# Fitting a nanobody to the strand and helices of a dehydratase-like domain

A site that mixes exposed backbone, greasy side chains and acidic groups poses a chemical problem. A binder has to cover the hydrophobic surface while replacing the hydrogen bonds that polar groups would otherwise make with water. Here the site spans a strand and nearby helices and loops of an ApeI dehydratase-like domain-containing protein from Alteromonadaceae.

Target sequence: MTDIHALKALFNAQEGPDITAIKMDEASAEITLKVSEDLAWFDGHFPDHKVLPGVVQIDWAGKLAKALFISDSRFHQLTNIKFKTMVMPGAQMQLTLNHNADKGSVSFHFSNETDSFSTGSFKFSAS

Starting nanobody: EVQLVESGGGVVQPGRSLRLSCAASGFTISKALMHWVRQAPGKGLEWIGNIYLGGLLIYNPSLKSLVTISRDDSTNTLYLQMNSLRAEDTAIYYCARGGVFLTPSGGVPLGLKYWGKGTLVTVSS

Folding the sequences together gives this model.
């Protein structure tokens, strides 16, 4: 049993990514993951052409960004959101997170070796 | 300058519990990726677990049932709670700061820049 289980607890059952590796320092993380074909997000979206909704990609990136980098602030703003390539059931991809502590921001990028799926940036308010 | 000072080690009977402390200075502990690592006599380093800047805890699967990591930001201190100690838990315990590579089978510290001198835990009747 692997302790990557703690990352699963950030998400409701059948709603989160299958995370298989994390490489991280204090400013960045590279997260290897698989989009399970069994995710609830594929029910009804779309019957003949199932894709992972863009808002789910934002949810995954945001929860991981906060869990990994943000100790005492709250989400303020989402900026520079782009969806470039559809994410299909069973996709294997990397989530790259870059933390700029001075700005209180974390950028995200979902990609694989050939495609860029989505990018964006979270801003967190310092208290 | 960055310093990490472990304390709380000593001789303890099997089955007992022990809490180790790591006092950090020269940086804010909540803005760092912190680890506990141990080295038993005659063995290599064994990663115990880490705490991410956001508070997420990840443990070595083989030790997960025995240990709890916590952080007190007001005292800039990292803790390792160990329960049901066994003779094989005899080791020098270190806290450290640096990166990690984590897989389903466990974690590997990457580029641990700062280490304490360690605190010895001896589990013996």
């Amino acid at each position: 049993m692997t302790d990557i289980h703690a990352l699963k607890a950030l998400f409701n059952a059948q709603e989160g990514p299958d995370i298989t590796a994390i490489k991280m320092d204090e400013a960045s993380a590279e997260i290897t993951l698989k989009v399970s074909e069994d995710l609830a997000w594929f029910d009804g979206h779309f019957p003949d052409h199932k894709v992972l909704p863009g808002v789910v990609q934002i949810d995954w990136a945001g929860k991981l960004a906060k869990a990994l980098f943000i100790s005492d602030s709250r989400f303020h703003q989402l900026t520079n959101i782009k969806f470039k390539t559809m994410v299909m059931p069973g996709a294997q991809m990397q989530l790259t997170l870059n933390h700029n502590a001075d700005k209180g921001s974390v950028s995200f990028h979902f990609s694989n070796e050939t495609d860029s799926f989505s990018t964006g940036s979270f801003k967190f308010s310092a208290s | 300058e960055v310093q990490l000072v472990e304390s709380g080690g000593g001789v303890v009977q099997p089955g007992r519990s022990l809490r180790l402390s790591c006092a950090a200075s020269g940086f804010t502990i909540s803005k760092a990726l912190m680890h506990w690592v141990r080295q038993a006599p005659g063995k290599g380093l064994e990663w115990i677990g880490n705490i991410y800047l956001g508070g997420l805890l990840i443990y070595n699967p083989s030790l997960k049932s025995l240990v709890t990591i916590s952080r007190d930001d007001s005292t800039n201190t990292l803790y390792l709670q160990m329960n049901s100690l066994r003779a094989e838990d005899t080791a020098i315990y270190y806290c450290a700061r640096g990166g990690v590579f984590l897989t389903p089978s466990g974690g590997v510290p990457l580029g641990l820049k700062y280490w304490g001198k360690g605190t010895l835990v001896t589990v013996s009747s």

All structures and outcomes below are computed, so they are plausible predictions that no measurement has confirmed. Residues are numbered sequentially along each chain, without an antibody numbering scheme. Every substitution is in the nanobody, and each candidate is compared with the reference, the best design so far.

## Candidate 1: Leu102Met

Leu102 in CDR3 rests against target Ile4 and Ile22 and shares a backbone hydrogen bond with Ile22. With methionine, predicted affinity decreases. No reliable complex emerges; the flexible chain may fit these isoleucines less well than branched leucine.

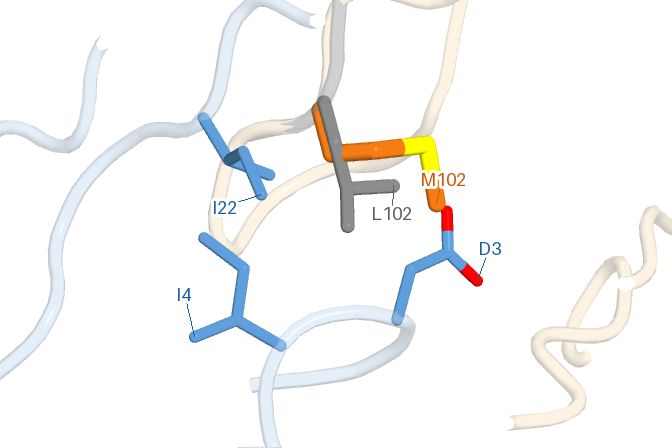
Leu102Met near target Asp3, Ile4 and Ile22, with the old side chain gray, the new one orange and target residues blue. Here and below, any dashes link polar atoms that lie close in one sampled model; the description keeps to bonds found in a majority of the models.

## Candidate 2: Leu53Tyr and Thr103Pro

Leu53 in CDR2 contacts target Phe69 and bonds to the backbone of Leu68, while the Thr103 backbone bonds to target Thr2. The candidate is predicted to bind more weakly. Its placement is uncertain, and either tyrosine's bulk or proline's backbone constraint could be responsible.

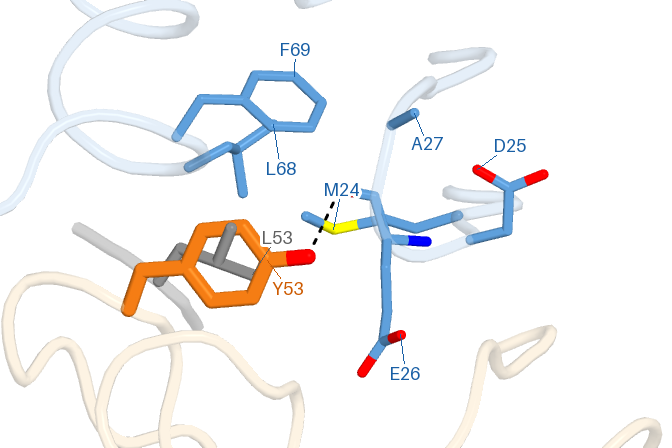
Leu53Tyr beside target Glu26, Leu68 and Phe69.

## Candidate 3: Ile58Val and Ser105Thr

Ile58 grazes target Asp3, Ala6 and Leu7, and Ser105 brushes target Thr2. Predicted affinity decreases, with no dependable binding geometry. Such light contacts do not explain the loss.

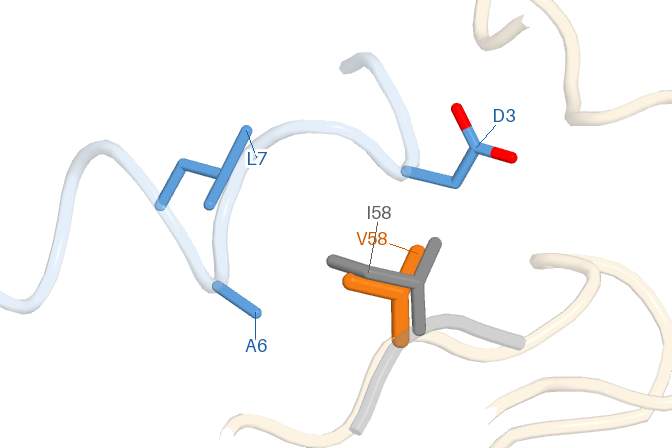
Ile58Val near target Asp3, Ala6 and Leu7.

## Candidate 4: Leu53Gln and Thr103Leu

These substitutions replace the leucine beside target Phe69 and the threonine whose backbone bonds to target Thr2. Predicted affinity increases greatly, and this candidate becomes the reference.

Gln53 keeps leucine's contacts and adds a hydrogen bond to the backbone of target Glu26. Leu103 lies against target Ile4 and Ile22 and pairs with the Ile22 backbone, the role Leu102 has in the starting design. The backbone bond to target Met24 likewise passes from Val100 to Phe101, suggesting that CDR3 slides by one residue along the strand. Nanobody Ser30 also gains a bond to target Ser71. Both the new polar bond and the hydrophobic fit may help, but their contributions cannot be separated.

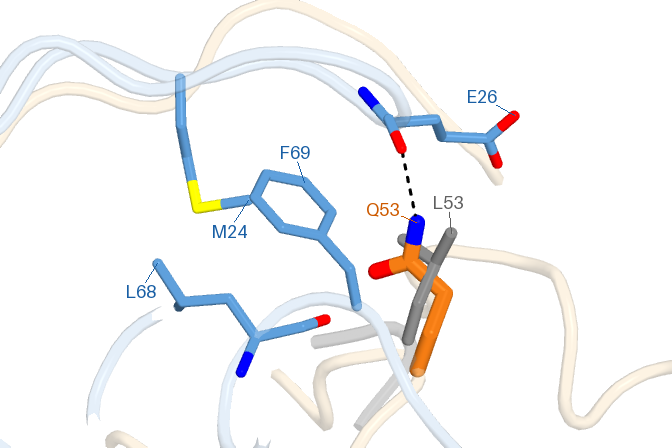
Leu53Gln among target Met24, Glu26, Leu68 and Phe69.

## Candidate 5: Leu56Ile and Pro104Ala

Leu56 sits against target Ala6, Leu7 and Ala67, and Pro104 now meets target Ala21. The pair is predicted to bind much more weakly. Ile56 keeps the same partners, whereas Ala104 only skims the target. Losing proline's contact and rigidity may matter, as may the altered branching at position 56.

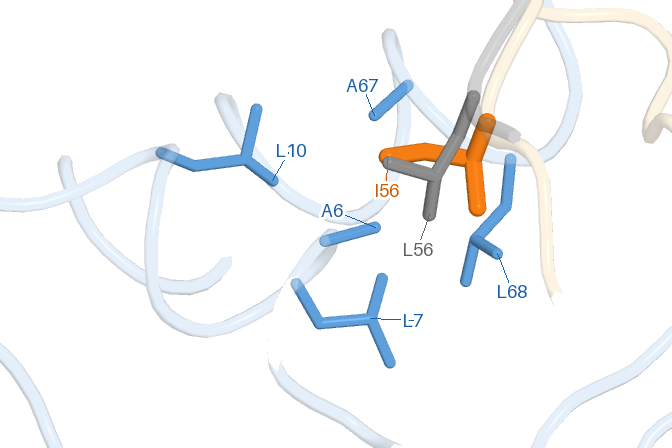
Leu56Ile beside target Ala6, Leu7 and Ala67.

## Candidate 6: Arg97Tyr and Gly106Ile

Arg97 forms a salt bridge with target Glu26, while Gly106 has no lasting target contact. Predicted affinity decreases sharply, and the complex is poorly defined. Tyrosine cannot replace the positive charge, a likely cost, though isoleucine could also distort the loop.

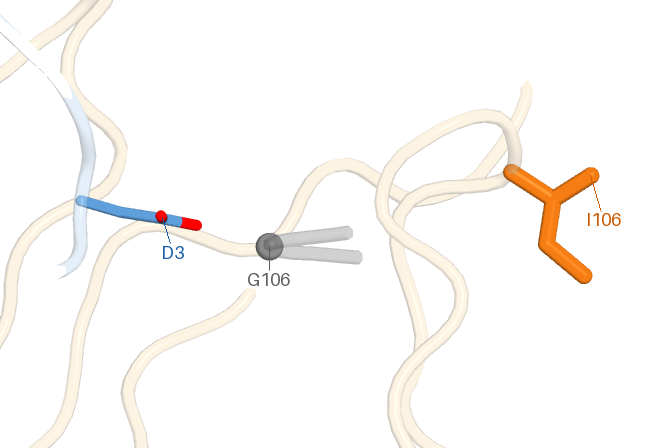
Gly106Ile near target Asp3, with the candidate laid onto the reference's pose.

## Candidate 7: Leu33Ile

Leu33 in CDR1 touches target Glu26 and hydrogen-bonds to it through the main chain. The isoleucine version is predicted to bind far more weakly and has no clear docking position. Because the two residues are isomers, shape is the likely cause: isoleucine branches right beside the bonding backbone.

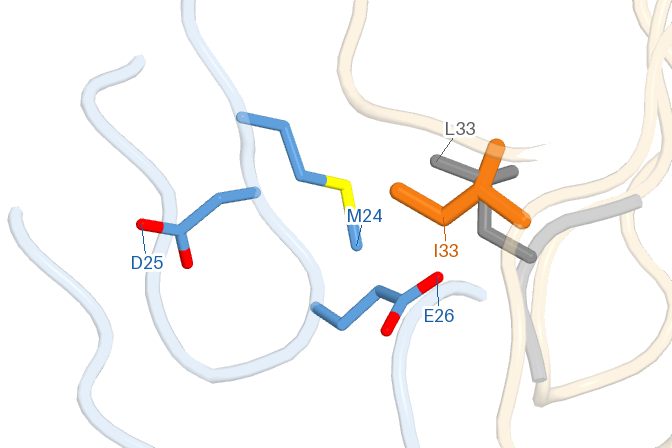
Leu33Ile next to target Met24, Asp25 and Glu26.

## Candidate 8: Gly54Ala and Gly99Glu

Gly54 makes backbone hydrogen bonds with target Ala67 and Leu68, and Gly99 lightly contacts target Met24 and Asp25. A large decrease in predicted affinity follows, without a trustworthy arrangement. Alanine may crowd a close backbone approach, and glutamate may be repelled by target Asp25 and Glu26.

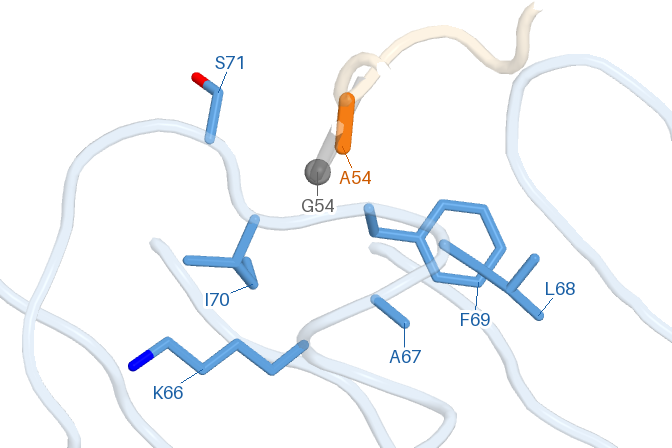
Gly54Ala beside target Ala67, Leu68 and Phe69.

## Candidate 9: Ile58Thr and Phe101Tyr

In the reference, Ile58 leans on target Asp3 and Phe101 pairs with the backbone of target Met24. Predicted affinity decreases steeply, leaving the new contacts uncertain. Both substitutions put hydroxyls on nonpolar positions, where shedding water could be costly.

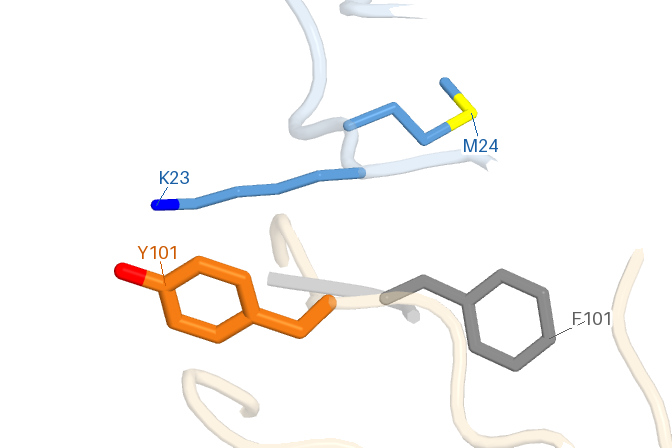
Phe101Tyr near target Lys23 and Met24, superimposed on the reference's pose.

## Candidate 10: Leu103Asn

Leu103 covers target Ile4 and Ile22. With asparagine, the nanobody is predicted to bind much more weakly and cannot be placed reliably. Asparagine is similar in size but polar, which suggests that this position depends on hydrophobic contact.

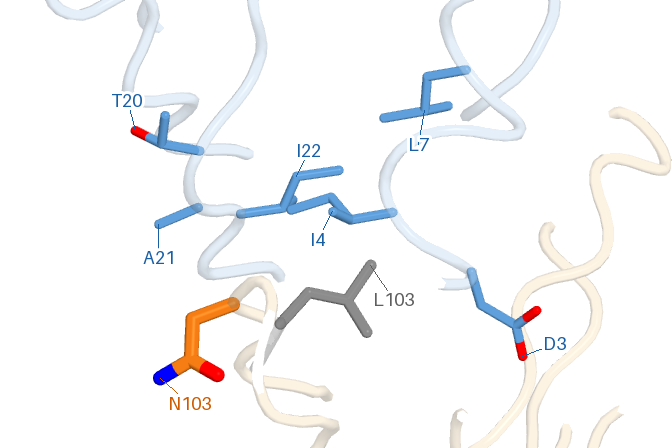
Leu103Asn facing target Ile4, Leu7 and Ile22.

## Candidate 11: Gly54Arg and Phe101Tyr

Both original residues bond to target backbone, Gly54 at Ala67 and Leu68, and Phe101 at Met24. Predicted affinity decreases greatly, and no convincing complex forms. Arginine may not fit where glycine does, but the tyrosine, shared with candidate 9, could also be responsible.

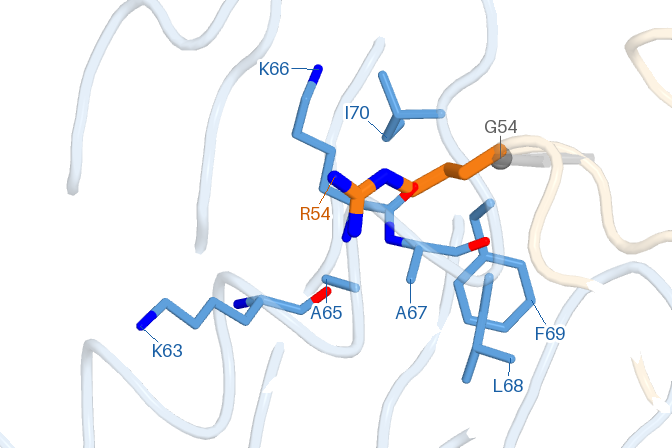
Gly54Arg near target Lys66, Ala67 and Leu68, laid onto the reference's pose.

## Candidate 12: Tyr52Phe

Tyr52 in CDR2 nestles against target Met24 and Leu68. With phenylalanine, the candidate is predicted to bind more tightly and becomes the reference. The ring keeps both partners, so the gain plausibly comes from removing a hydroxyl from nonpolar surroundings.

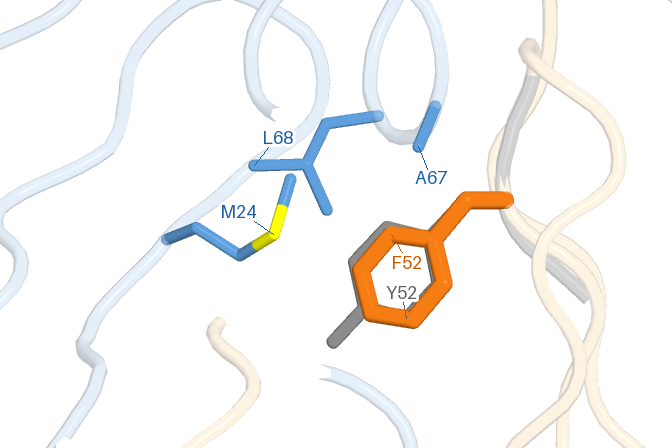
Tyr52Phe beside target Met24, Ala67 and Leu68.

## Candidate 13: Ala32Arg and Gly99Tyr

Ala32 just reaches target Glu26, and Gly99 skims target Met24 and Asp25. Predicted affinity decreases markedly, with no settled orientation. Although arginine could complement the acidic patch, there may be too little room for one or both large side chains.

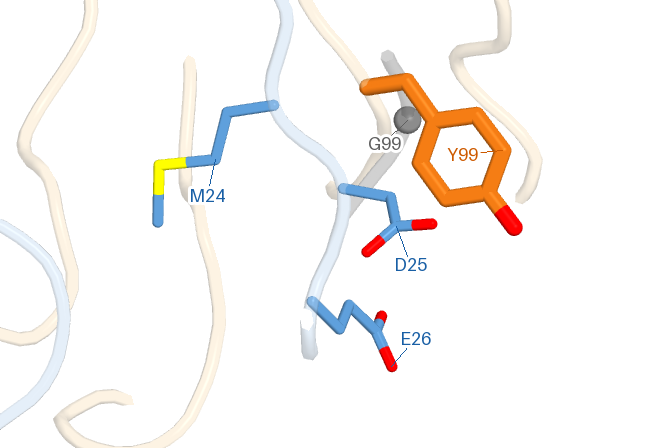
Gly99Tyr near target Met24, Asp25 and Glu26.

## Candidate 14: Gly55Ile

Gly55 makes only glancing contact with target Ala67. This candidate is predicted to bind far more weakly, and its interface is unresolved. The old contact explains little; the CDR2 turn may need backbone angles that isoleucine adopts poorly.

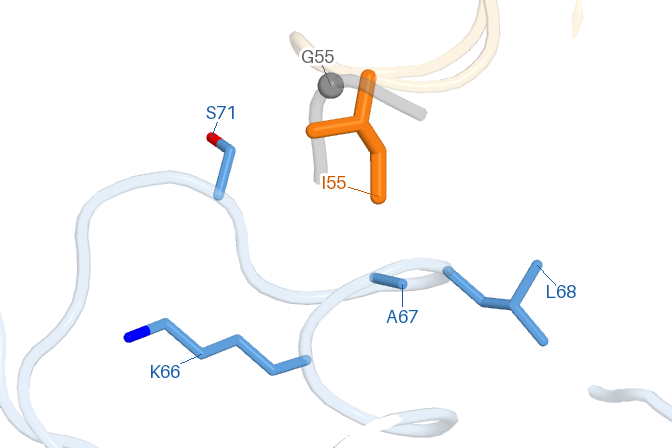
Gly55Ile near target Lys66, Ala67, Leu68 and Ser71.

## Candidate 15: Ala32His and Gly98His

Ala32 and Gly98 both sit at the fringe of target Glu26. With two histidines, predicted affinity decreases sharply. The binding geometry is unclear, but the rings could crowd the space where nanobody Leu33 and Arg97 engage that glutamate.

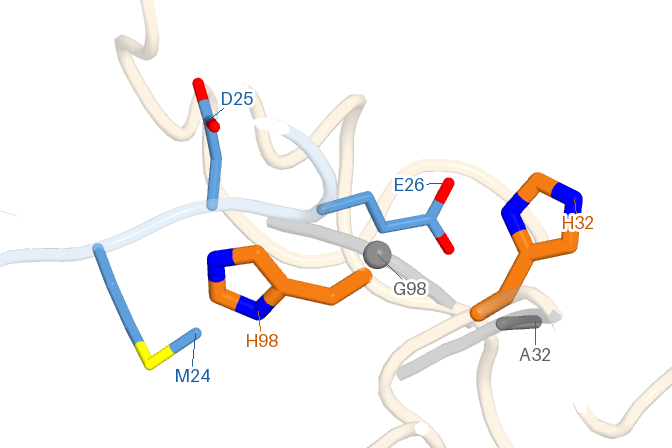
Gly98His and Ala32His near target Met24, Asp25 and Glu26, overlaid on the reference's pose.

## Candidate 16: Leu103Phe and Ser105Gly

Leu103 contacts target Thr2, Ile4 and Ile22, while Ser105 only brushes Thr2. Predicted affinity increases, and both substitutions enter the reference.

Phe103 retains leucine's contacts and extends to target Thr20 and Ala21. Gly105 hydrogen-bonds to target Thr2 through its backbone, and Phe101 gains contact with target Thr2 and Ile22. In exchange, Gly54 loses its bond to target Ala67, and Pro61 its contact with target Asp3. The larger ring probably covers more surface while glycine lets the loop approach closely, though neither is tested alone.

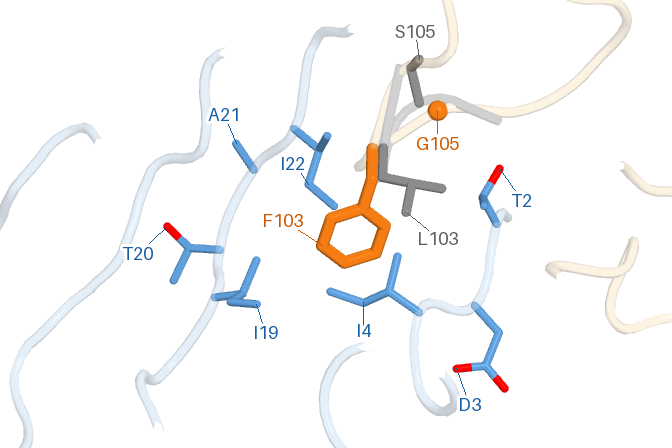
Leu103Phe and Ser105Gly with target Thr2, Ile4, Thr20, Ala21 and Ile22.

## Candidate 17: Gly54Tyr and Gly105Ile

Gly54 bonds to the backbone of target Leu68, and Gly105 to that of target Thr2. Replacing both gives a nanobody predicted to bind much more weakly, with no reliable fit. Bulky side chains may obstruct either close approach.

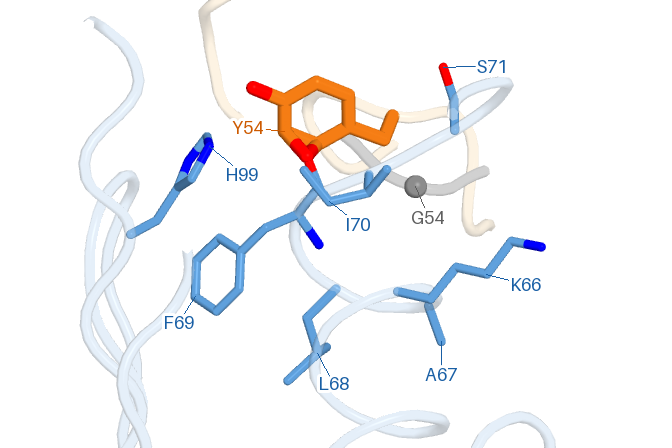
Gly54Tyr beside target Ala67, Leu68, Phe69 and Ser71.

## What this target wants from a binder

Candidate 16 is the best design overall. It differs from the start by Tyr52Phe, Leu53Gln, Thr103Phe and Ser105Gly, and is predicted to bind far more tightly, with a confidently modelled interface.

Final nanobody: EVQLVESGGGVVQPGRSLRLSCAASGFTISKALMHWVRQAPGKGLEWIGNIFQGGLLIYNPSLKSLVTISRDDSTNTLYLQMNSLRAEDTAIYYCARGGVFLFPGGGVPLGLKYWGKGTLVTVSS

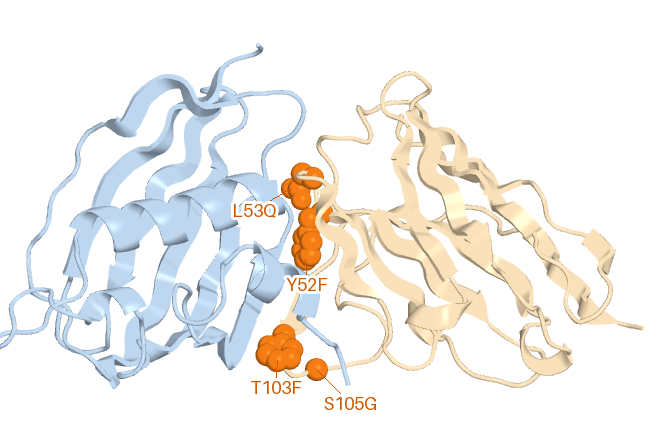
The final complex, with the target pale blue, the nanobody pale orange and side chains that differ from the start as orange spheres.

The predictions favor a CDR3 that pairs with the target strand, through backbone bonds from Phe101 to target Met24 and from Phe103 to target Ile22. Position 103 suits a large hydrophobic side chain over target Ile4 and Ile22, with phenylalanine alongside Gly105 faring best.

In CDR2, they favor a nonpolar ring at 52 against target Met24 and Leu68, glutamine at 53 reaching the target Glu26 backbone, and leucine at 56 against the helices. Nanobody Leu33 and positively charged Arg97 complete the contacts around target Glu26.

The clearest things to avoid are polar asparagine at 103 and isoleucine at 33 or 55. Candidates that enlarge Ala32 or the glycines at 54, 98, 99, 105 and 106, or that put tyrosine at 97 or 101, are also predicted to bind more weakly, although that evidence comes only from paired substitutions.